Supplementary note: sequential redesign of a helical minibinder against a DUF4202 domain-containing protein

The target is a bacterial DUF4202 domain-containing protein, possibly one domain of a longer chain. Its sequence is MINAQRLDATLAAFDTANLQDPNTEIVDGKVVAKEWIYGQRMSARLAQFCPHASDPLQLAARSQHICRWKIPRSDYPMDRTGYKKWRLDLAQMHGDIAGEIMASQGYEDAVIARVKDLLLKRSLKRDEEVQTLEDVICLVFIEFYLEDFAGKHEEAKLIDIIRKTWNKMSPTGHTAALTLPLNDKMLTLVSKALSPDN

The site lies toward the C-terminal end of this chain. Most of it is helical: W166, P171, T172, H174, T175, A177, L178 and T179 come first, and D184, L187, T188, V190, S191, K192 and L194 follow. The loop residues L180 and L182 lie between these two groups, S195 and P196 lie just after them, and E128 adds an acidic point from a more distant helix. The surface is therefore mixed, with a greasy strip (L178, L187, V190, L194), several small polar residues, one histidine and two separate acids. Every structure and every verdict below is computed; no binding has been measured.

The binder is a 77-residue minibinder, and the starting design reads SSLEELRELREKIKNVLAEIERRLSSFRSESEVEEALRELSRKYGLEDSGFSEQVESLFEAILKTYRQIREALEKNQ

Predicted complex (target, then binder):
């Protein structure tokens, strides 16, 4: 009971941080902070995908992109090495911010370390919760972010991205992806990516 | 078209998941789940799908879910 109240308070604190995002998105006719809505989408998908998710997994899902705008991609060389460094710095910052907020809510160091392990995808092949988080990340991308990506790339590249995304997911993730509420344009891309005669 | 085939597969998946969920508490073994999946595969024509890898993923996901439920029940006994 006390742990449920602390979980909710901590998730709300992550939201408070993400509401500072100067970048916005229009959702159902309303202007919302971009990283705030990302956190909401992650939590909603996790609840549907894994209804009995542990508290650390719920915390990791909501904080996956916490304060992402603070480390802009443009601060890094526009090459593969720069991209990888940017992603590492992001993951470290997400863990540090989530950990500081969790500490302020009274979480023990062991629980904070667990959330950081999930955010950094440590032991991906052996840790089912890291795989579950990966599944949810992929599902949220396909459902909410693929279409924006599709406007920026050629079809062959989009098919490749979808295939790579698909290959990251577990069989449970694949099943969930097949039931996502996608529009016809996105369904067409997915059908091409999954076609066995490609 | 592959879009129409995917739409059909999505509906079949929803039907299979709904039927498995309804029967989930009555299964007594993994073998019974496998038999139900074969029955449902024939019922909904999944054996003829052009998306055979996705059908395999569906069955793997259902069996994994069942194993997790069995493990949870064993821990509580």
């Amino acid at each position: 009971m006390i742990n449920a109240q602390r979980l909710d308070a901590t998730l709300a604190a992550f939201d408070t941080a993400n509401l500072q995002d100067p970048n916005t998105e229009i959702v159902d006719g309303k202007v919302v902070a971009k990283e705030w809505i990302y956190g909401q989408r992650m939590s909603a998908r996790l609840a549907q995908f894994c209804p009995h998710a542990s508290d650390p997994l719920q915390l990791a899902a909501r904080s996956q992109h916490i304060c992402r705008w603070k480390i802009p991609r443009s601060d890094y060389p526009m090459d593969r090495t720069g991209y990888k460094k940017w992603r590492l710095d992001l993951a470290q910052m997400h863990g540090d911010i989530a950990g500081e907020i969790m500490a302020s809510q009274g979480y023990e160091d062991a629980v904070i370390a667990r959330v950081k392990d999930l955010l950094l995808k440590r032991s991906l092949k052996r840790d089912e919760e890291v795989q579950t988080l990966e599944d949810v990340i992929c599902l949220v991308f396909i459902e909410f972010y693929l279409e924006d990506f599709a406007g920026k790339h050629e079809e062959a590249k989009l098919i490749d991205i979808i295939r790579k995304t698909w290959n990251k997911m577990s069989p449970t993730g694949h099943t969930a992806a097949l039931t996502l509420p996608l529009n016809d344009k996105m369904l067409t891309l997915v059908s091409k990516a999954l076609s066995p005669d490609n | 078209s592959s879009l129409e085939e995917l739409r059909e597969l999505r509906e079949k998946i929803k039907n299979v998941l709904a039927e498995i969920e309804r029967r989930l508490s009555s299964f007594r073994s993994e073998s019974e789940v496998e038999e139900a999946l074969r029955e449902l595969s024939r019922k909904y024509g999944l054996e003829d799908s052009g998306f055979s890898e996705q059908v395999e993923s569906l069955f793997e996901a259902i069996l994994k879910t069942y194993r997790q439920i069995r493990e949870a029940l064993e821990k509580n006994q």

Helix 1 of the binder lies along the greasy strip. L3 packs on the target's L187, L6 on V190 and S191, I13 on L178 and L17 on T175. Polar residues punctuate this row: S2 hydrogen-bonds to S191, R7 forms a salt bridge with D184, and R10 hydrogen-bonds to the backbone of L178 and L180. From the binder's loop, F51 packs on L194. On helix 3, Q54 packs on L178 and L194, S57 packs on P171 and H174 and hydrogen-bonds to H174, and E60 and A61 pack near P171. In each round the mutations are made on the parent, meaning the best design so far.

Round 1. The mutation is S57D, on the binder's helix 3. It is predicted to improve binding, and D57 is carried forward. The serine already packs on the target's P171 and H174 and hydrogen-bonds to H174, and the aspartate keeps all of these contacts. What changes is the charge, and an acid beside a histidine is probably the more favorable partner. Elsewhere, the binder's Q54 loses its packing on L194, a small cost that does not reverse the verdict.

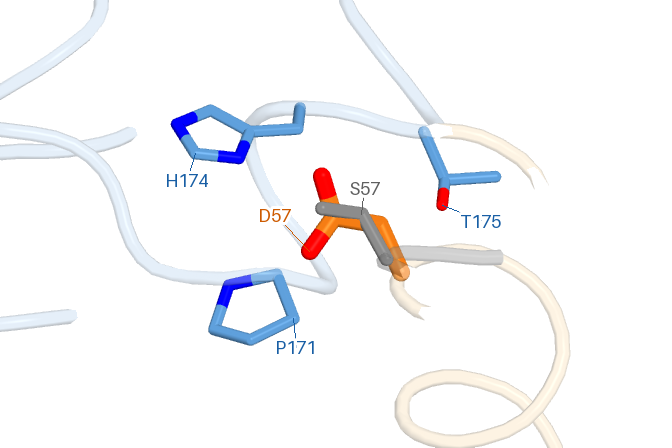
Close-up of S57D, with the old side chain in gray, the new one in orange and the target's P171, H174 and T175 in blue. Each close-up shows one of several predicted models, with close polar atoms joined by dashes; the text goes by what most predictions agree on, which may be fewer bonds.

Round 2. Two mutations are made together, R7E on helix 1 and A61G on helix 3. The pair is predicted to impair binding severely, so the parent stands. In the parent, R7 forms a salt bridge with the target's D184; E7 instead places a like charge close to that acid, which likely repels. A61 packs on T172, and glycine, having no side chain, leaves only faint contact there. The binder's L58 gains contacts with T175, while I13 and Q54 lose theirs with L178. The two mutations are not separated, so neither can be given the blame alone.

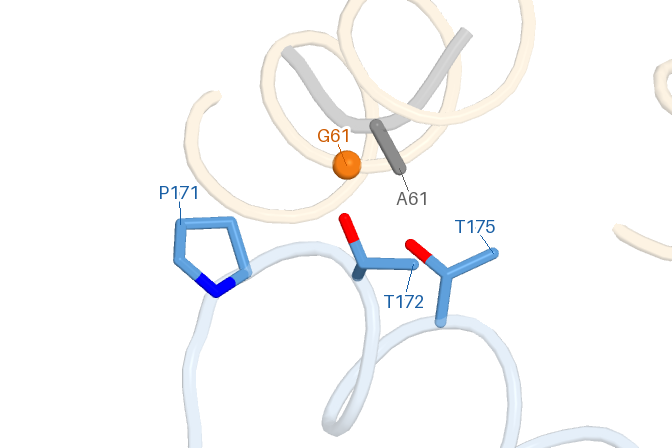
Close-up of A61G, with the target's P171, T172 and T175.

Round 3. R10Y on helix 1 is combined with D57M on helix 3. The double mutant is far less likely to bind, by the model, and is set aside. R10 hydrogen-bonds to the backbone of the target's L178 and L180 and packs on L178 and L187, while D57 holds H174. Neither tyrosine nor methionine carries a charge, so both positions lose one. The model no longer places the binder with confidence, so no new contacts can be read, and the share of each mutation stays unknown.

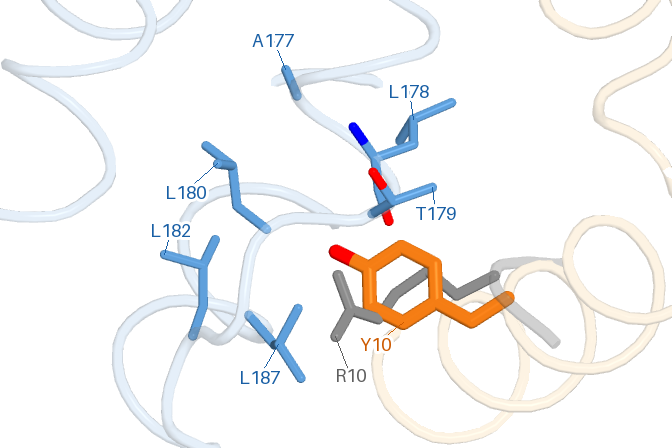
Close-up of R10Y, laid onto the earlier design's pose, with the target's A177, L178, T179, L180, L182 and L187.

Round 4. Four mutations arrive at once: L6Y, R10E and L17M on helix 1, and D57N on helix 3. Together they are predicted to impair binding severely, and none is kept. In the parent, L6 packs on the target's L187, V190 and S191, R10 grips the backbone of L178 and L180, L17 only grazes T175 and T179, and D57 pairs with H174. The variant has no dependable placement on the target. R10E reverses a charge at a busy contact, which is a plausible contributor, but the set does not isolate it.

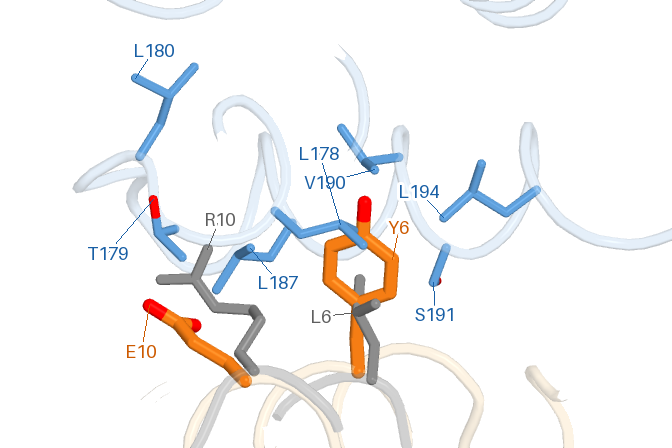
Close-up of L6Y and R10E, laid onto the earlier design's pose, with the target's L178, T179, L180, L187, V190, S191 and L194.

Round 5. A single mutation, K14L, is made on helix 1. The model rates it far less likely to bind, and K14 stays. The lysine packs on the target's T179, a modest contact on paper. With leucine the predicted complex loses its definition, so the contacts do not show why so small a change costs so much. One inference is that a charged, polar side chain suits this position better than a purely greasy one.

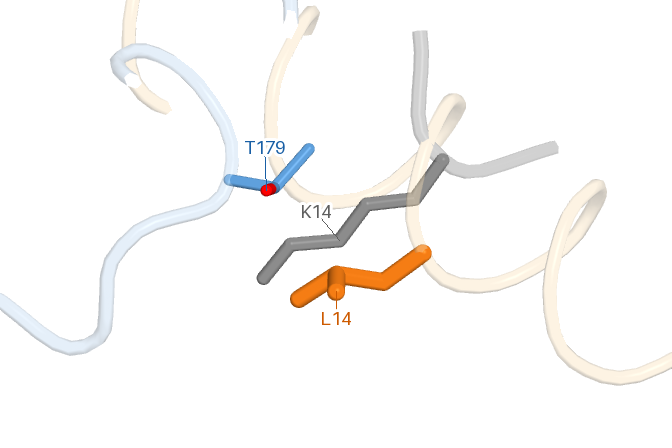
Close-up of K14L, with the target's T179.

Round 6. The mutations are R10W on helix 1, with D57L, E60V and Q68K on helix 3. This combination is predicted to impair binding severely, and the parent is unchanged. R10 and D57 give up the contacts already described, with the L178 and L180 backbone and with H174. E60 packs on the target's P171, and Q68 lies only at the fringe of E128. Q68K would bring a positive charge toward that acid, yet this does not rescue the set. The binder's placement is again uncertain, and the four effects cannot be pulled apart.

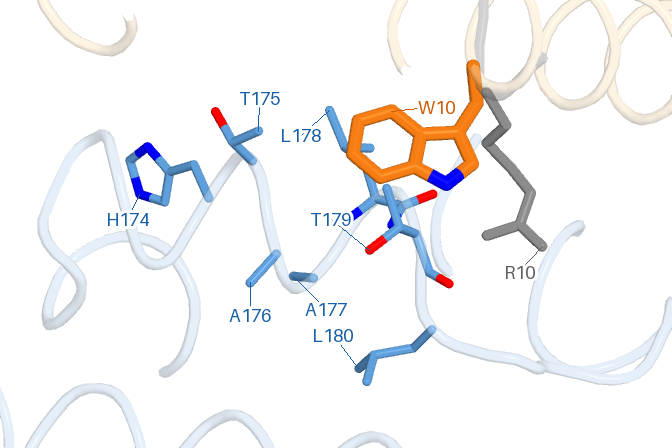
Close-up of R10W, laid onto the earlier design's pose, with the target's H174, T175, A176, A177, L178, T179 and L180.

Round 7. L6F and I13V are made together on helix 1. The pair is predicted to improve binding, and both become part of the parent. L6 packs on the target's L187, V190 and S191; F6 keeps these and adds L178 and L194, consistent with a larger aromatic side chain covering more of the greasy strip. V13, smaller than isoleucine, retains only light contact around L178. Meanwhile the binder's L9 gains packing on L178, and Q54 regains L194. The added contacts at F6 make it the likelier source of the gain, though the pair is not tested apart.

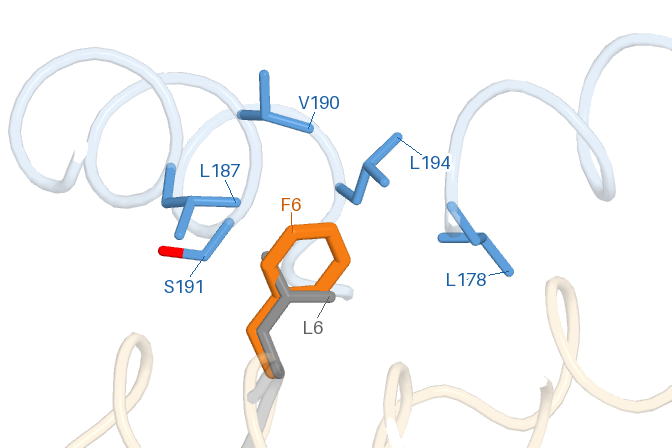
Close-up of L6F, with the target's L178, L187, V190, S191 and L194.

Round 8. K14I on helix 1 is paired with F51M in the loop. The double mutant is far less likely to bind, by the model, so K14 and F51 remain. I14 still packs on the target's T179, as lysine does. F51, however, packs on L194, and M51 makes no lasting contact with the target; the binder's Q54 loses L194 as well. The loss of an aromatic side chain from this greasy spot may matter, but K14I could also contribute.

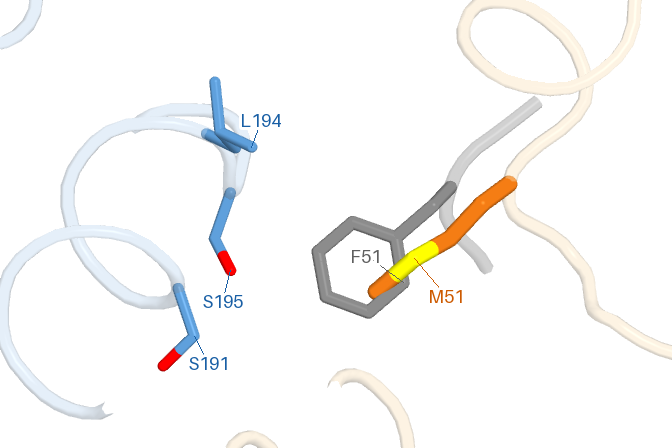
Close-up of F51M, with the target's S191, L194 and S195.

Round 9. D57L is tried on its own. It is predicted to impair binding severely, and D57 is retained. The aspartate packs on the target's P171 and H174 and hydrogen-bonds to H174. Leucine can offer neither the charge nor a side-chain hydrogen bond, and the model no longer finds a convincing arrangement. Because nothing else changes, this result belongs to position 57 alone, and it suggests that a greasy side chain is a poor partner for H174.

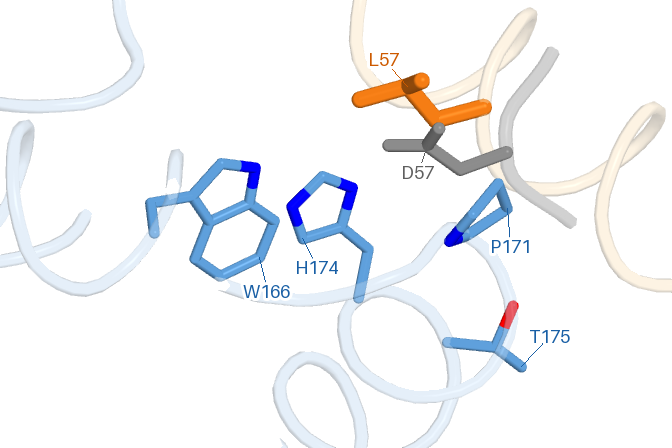
Close-up of D57L, with the target's W166, P171, H174 and T175.

Round 10. L17F, again a lone mutation, enlarges a side chain on helix 1. It is predicted to impair binding severely, and L17 stays. Both leucine and phenylalanine pack on the target's T175. The binder's L58 even gains a backbone hydrogen bond to T175, while Q54 loses L194. These shifts are too small to account for the verdict; the extra bulk of phenylalanine may fit badly here, but the contacts do not prove it.

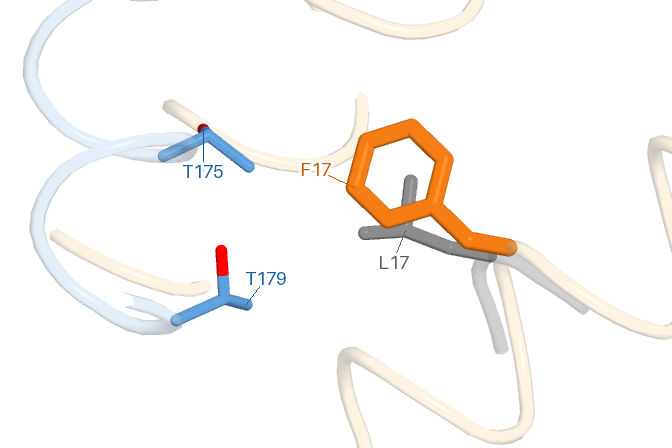
Close-up of L17F, with the target's T175 and T179.

Round 11. The mutations are S2L, near the start of helix 1, and G50P, in the loop. Together they are predicted to improve binding, and both are carried forward. S2 has only slight contact with the target's S191 and S195, whereas L2 packs on S191 and K192, so a larger, greasier side chain probably covers more surface. P50 touches P196 as faintly as G50 does. Proline is the more rigid residue and might steady the loop, but the pair leaves the credit unassigned.

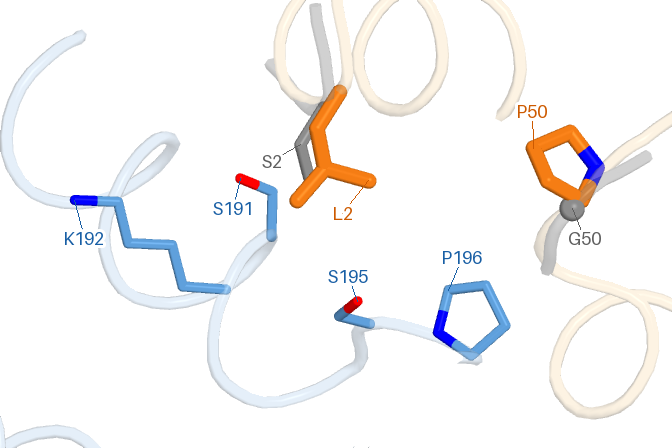
Close-up of S2L and G50P, with the target's S191, K192, S195 and P196.

Round 12. L58R and E60Q are introduced together on helix 3. The variant is far less likely to bind, by the model, and the parent holds. L58 hydrogen-bonds to the target's T175 through its own backbone, and E60 packs on P171. Arginine puts a long, charged side chain where a greasy one was, while glutamine removes a charge at a similar size. The first is the more drastic change, but with no trustworthy placement and no separate test, the cause stays open.

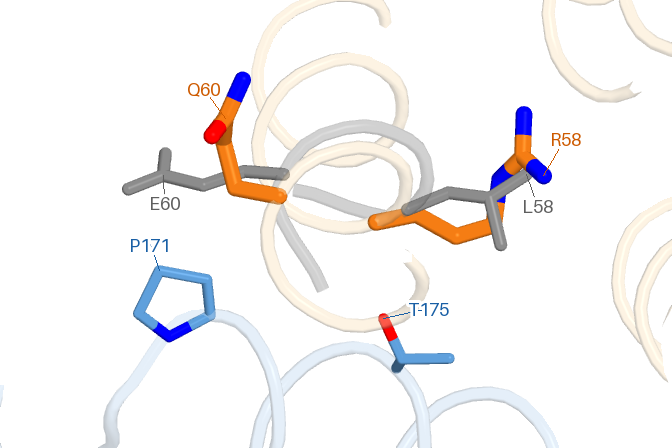
Close-up of L58R and E60Q, with the target's P171 and T175.

Round 13. Four mutations fall away from the contact surface: S41A on helix 2, and S52P, E56K and L73V on helix 3. As a set they are predicted to improve binding, and all four join the parent. None of these positions has a lasting contact with the target before or after the change. The benefit therefore cannot be read from the interface. It may come from the binder's own fold or its overall charge, but nothing here decides between them.

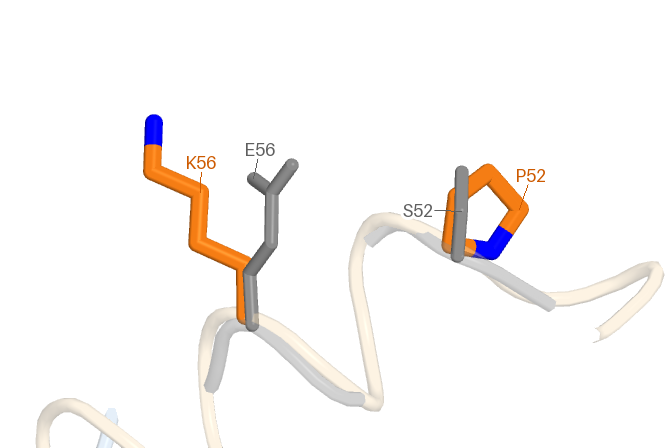
Close-up of S52P and E56K, with no target residue near enough to be drawn.

Round 14. R7A and L9N on helix 1 are combined with F51L in the loop and K64R on helix 3. This set is predicted to impair binding severely, and none of it is kept. R7 and K64 form salt bridges with the target's D184 and E128, L9 packs on L178, and F51 packs on L194. Alanine removes the charge facing D184, and asparagine puts a polar group against a leucine. K64R keeps its charge, so it looks the mildest of the four, but the variant's placement is unclear and the parts are not separated.

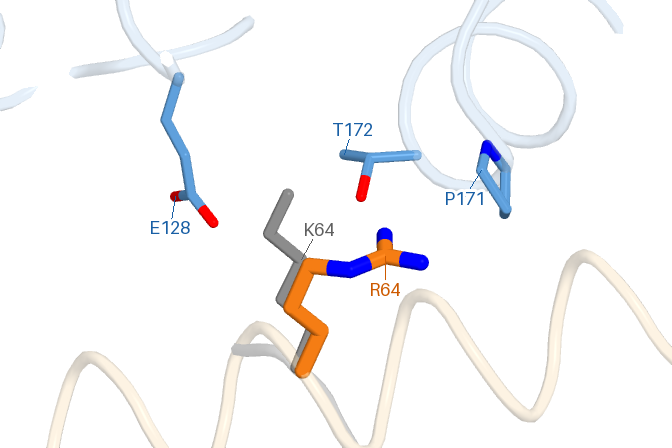
Close-up of K64R, laid onto the earlier design's pose, with the target's E128, P171 and T172.

Round 15. L3A and F6Y are made side by side on helix 1. They are predicted to impair binding severely, and the parent keeps L3 and F6. L3 packs on the target's L187; the much smaller A3 touches T188 instead. Y6 retains every residue that F6 packs on, so its contacts reveal no fault, although its added hydroxyl is a polar group in greasy surroundings. The binder's L9 also loses L178. The lost packing around L3 is the clearer change, but the pair cannot settle the matter.

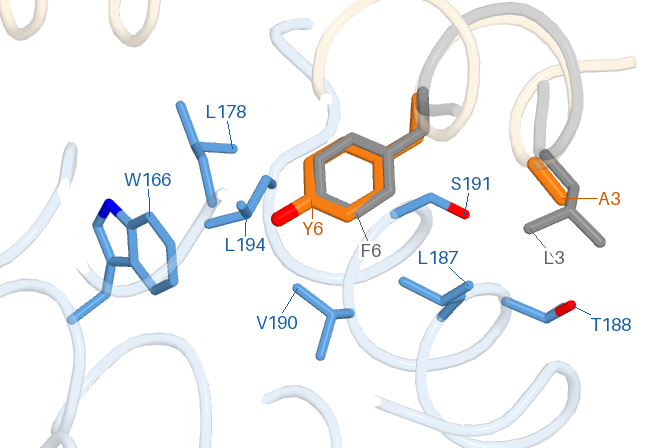
Close-up of F6Y and L3A, with the target's W166, L178, L187, T188, V190, S191 and L194.

Round 16. E39A on helix 2 is paired with Q68E on helix 3. Predicted binding is essentially unchanged, and neither mutation is adopted. Position 39 has no lasting contact with the target in either form. Q68 barely reaches the target's E128, and E68 places a like charge near it. Some repulsion might be expected, but at the edge of the interface any such effect appears small, or is offset.

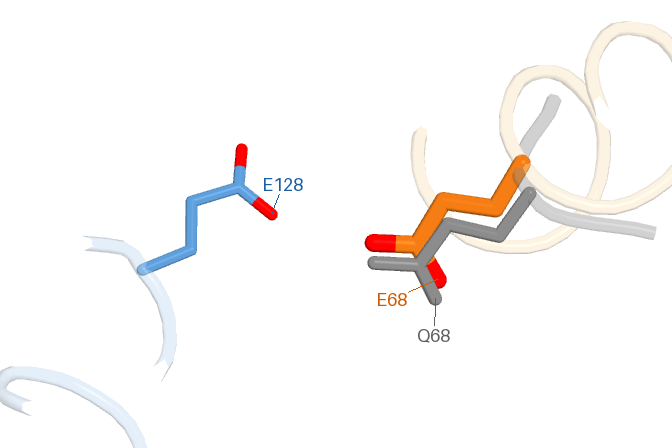
Close-up of Q68E, with the target's E128.

Round 17. E39A returns, this time with L63M on helix 3. The model again sees no real difference from the parent, which stays as it is. Neither residue has a lasting contact with the target, before or after. The neutral verdict fits that absence, and it agrees with the previous round in giving no sign that E39 matters to the interface.

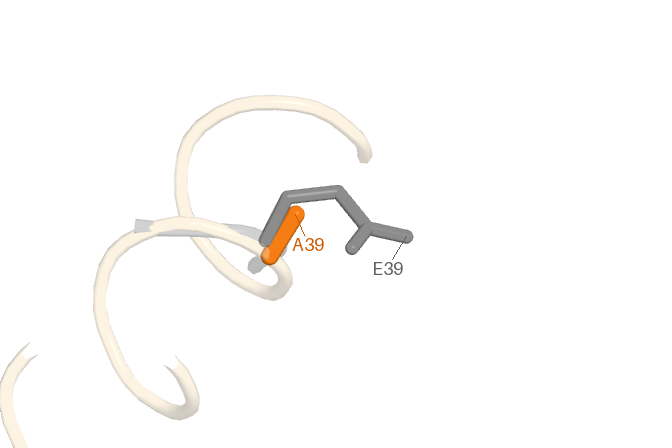
Close-up of E39A, with no target residue near enough to be drawn.

The best design is thus the parent left by round 13. It differs from the start by S2L, L6F, I13V, S41A, G50P, S52P, E56K, S57D and L73V, is predicted to bind far better than the start, and has a confidently modelled interface. Its sequence is SLLEEFRELREKVKNVLAEIERRLSSFRSESEVEEALRELARKYGLEDSPFPEQVKDLFEAILKTYRQIREAVEKNQ

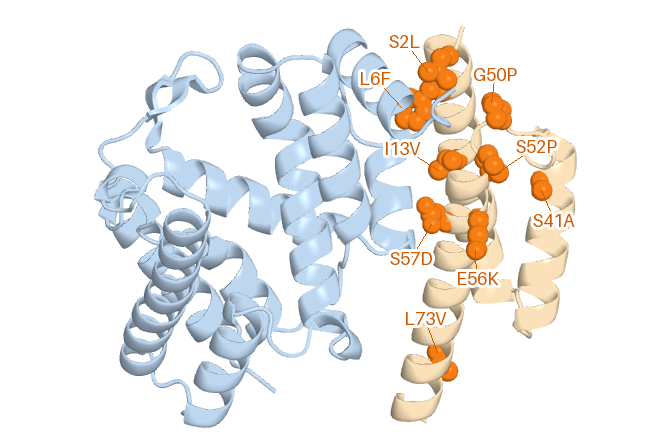
The whole final complex, with the target in pale blue, the binder in pale orange and the side chains that differ from the start shown as orange spheres.

What this target wants from a binder, as far as the predictions go, is a greasy helix with charges at set points. Along helix 1, they favor large greasy side chains at positions 2, 3, 6 and 9, facing the strip from L178 to L194. Phenylalanine looks best at 6, and tyrosine appears only in sets that fail. Position 17 favors leucine; phenylalanine fails there on its own. F51 offers L194 an aromatic partner, and the sets that replace it with methionine or leucine both fare badly.

The charged positions are as telling. Position 57 favors aspartate beside H174: serine is workable, leucine fails alone, and methionine and asparagine fail only in company. R7 faces D184 and K64 faces E128, so positive charge is the sensible choice at both, though neither is tested singly. R10 holds the backbone of L178 and L180, and every set that replaces it does badly. K14 is best left as lysine, since leucine fails alone and isoleucine fails alongside F51M.

The predictions advise against acids facing D184, greasy side chains at H174, and trimming at positions 3 and 61, the last two points on the evidence of paired mutations only. Positions 39, 63 and 68 seem tolerant of the changes tried there. Finally, the gain from mutations outside the interface is a reminder that contacts do not explain everything the model rewards.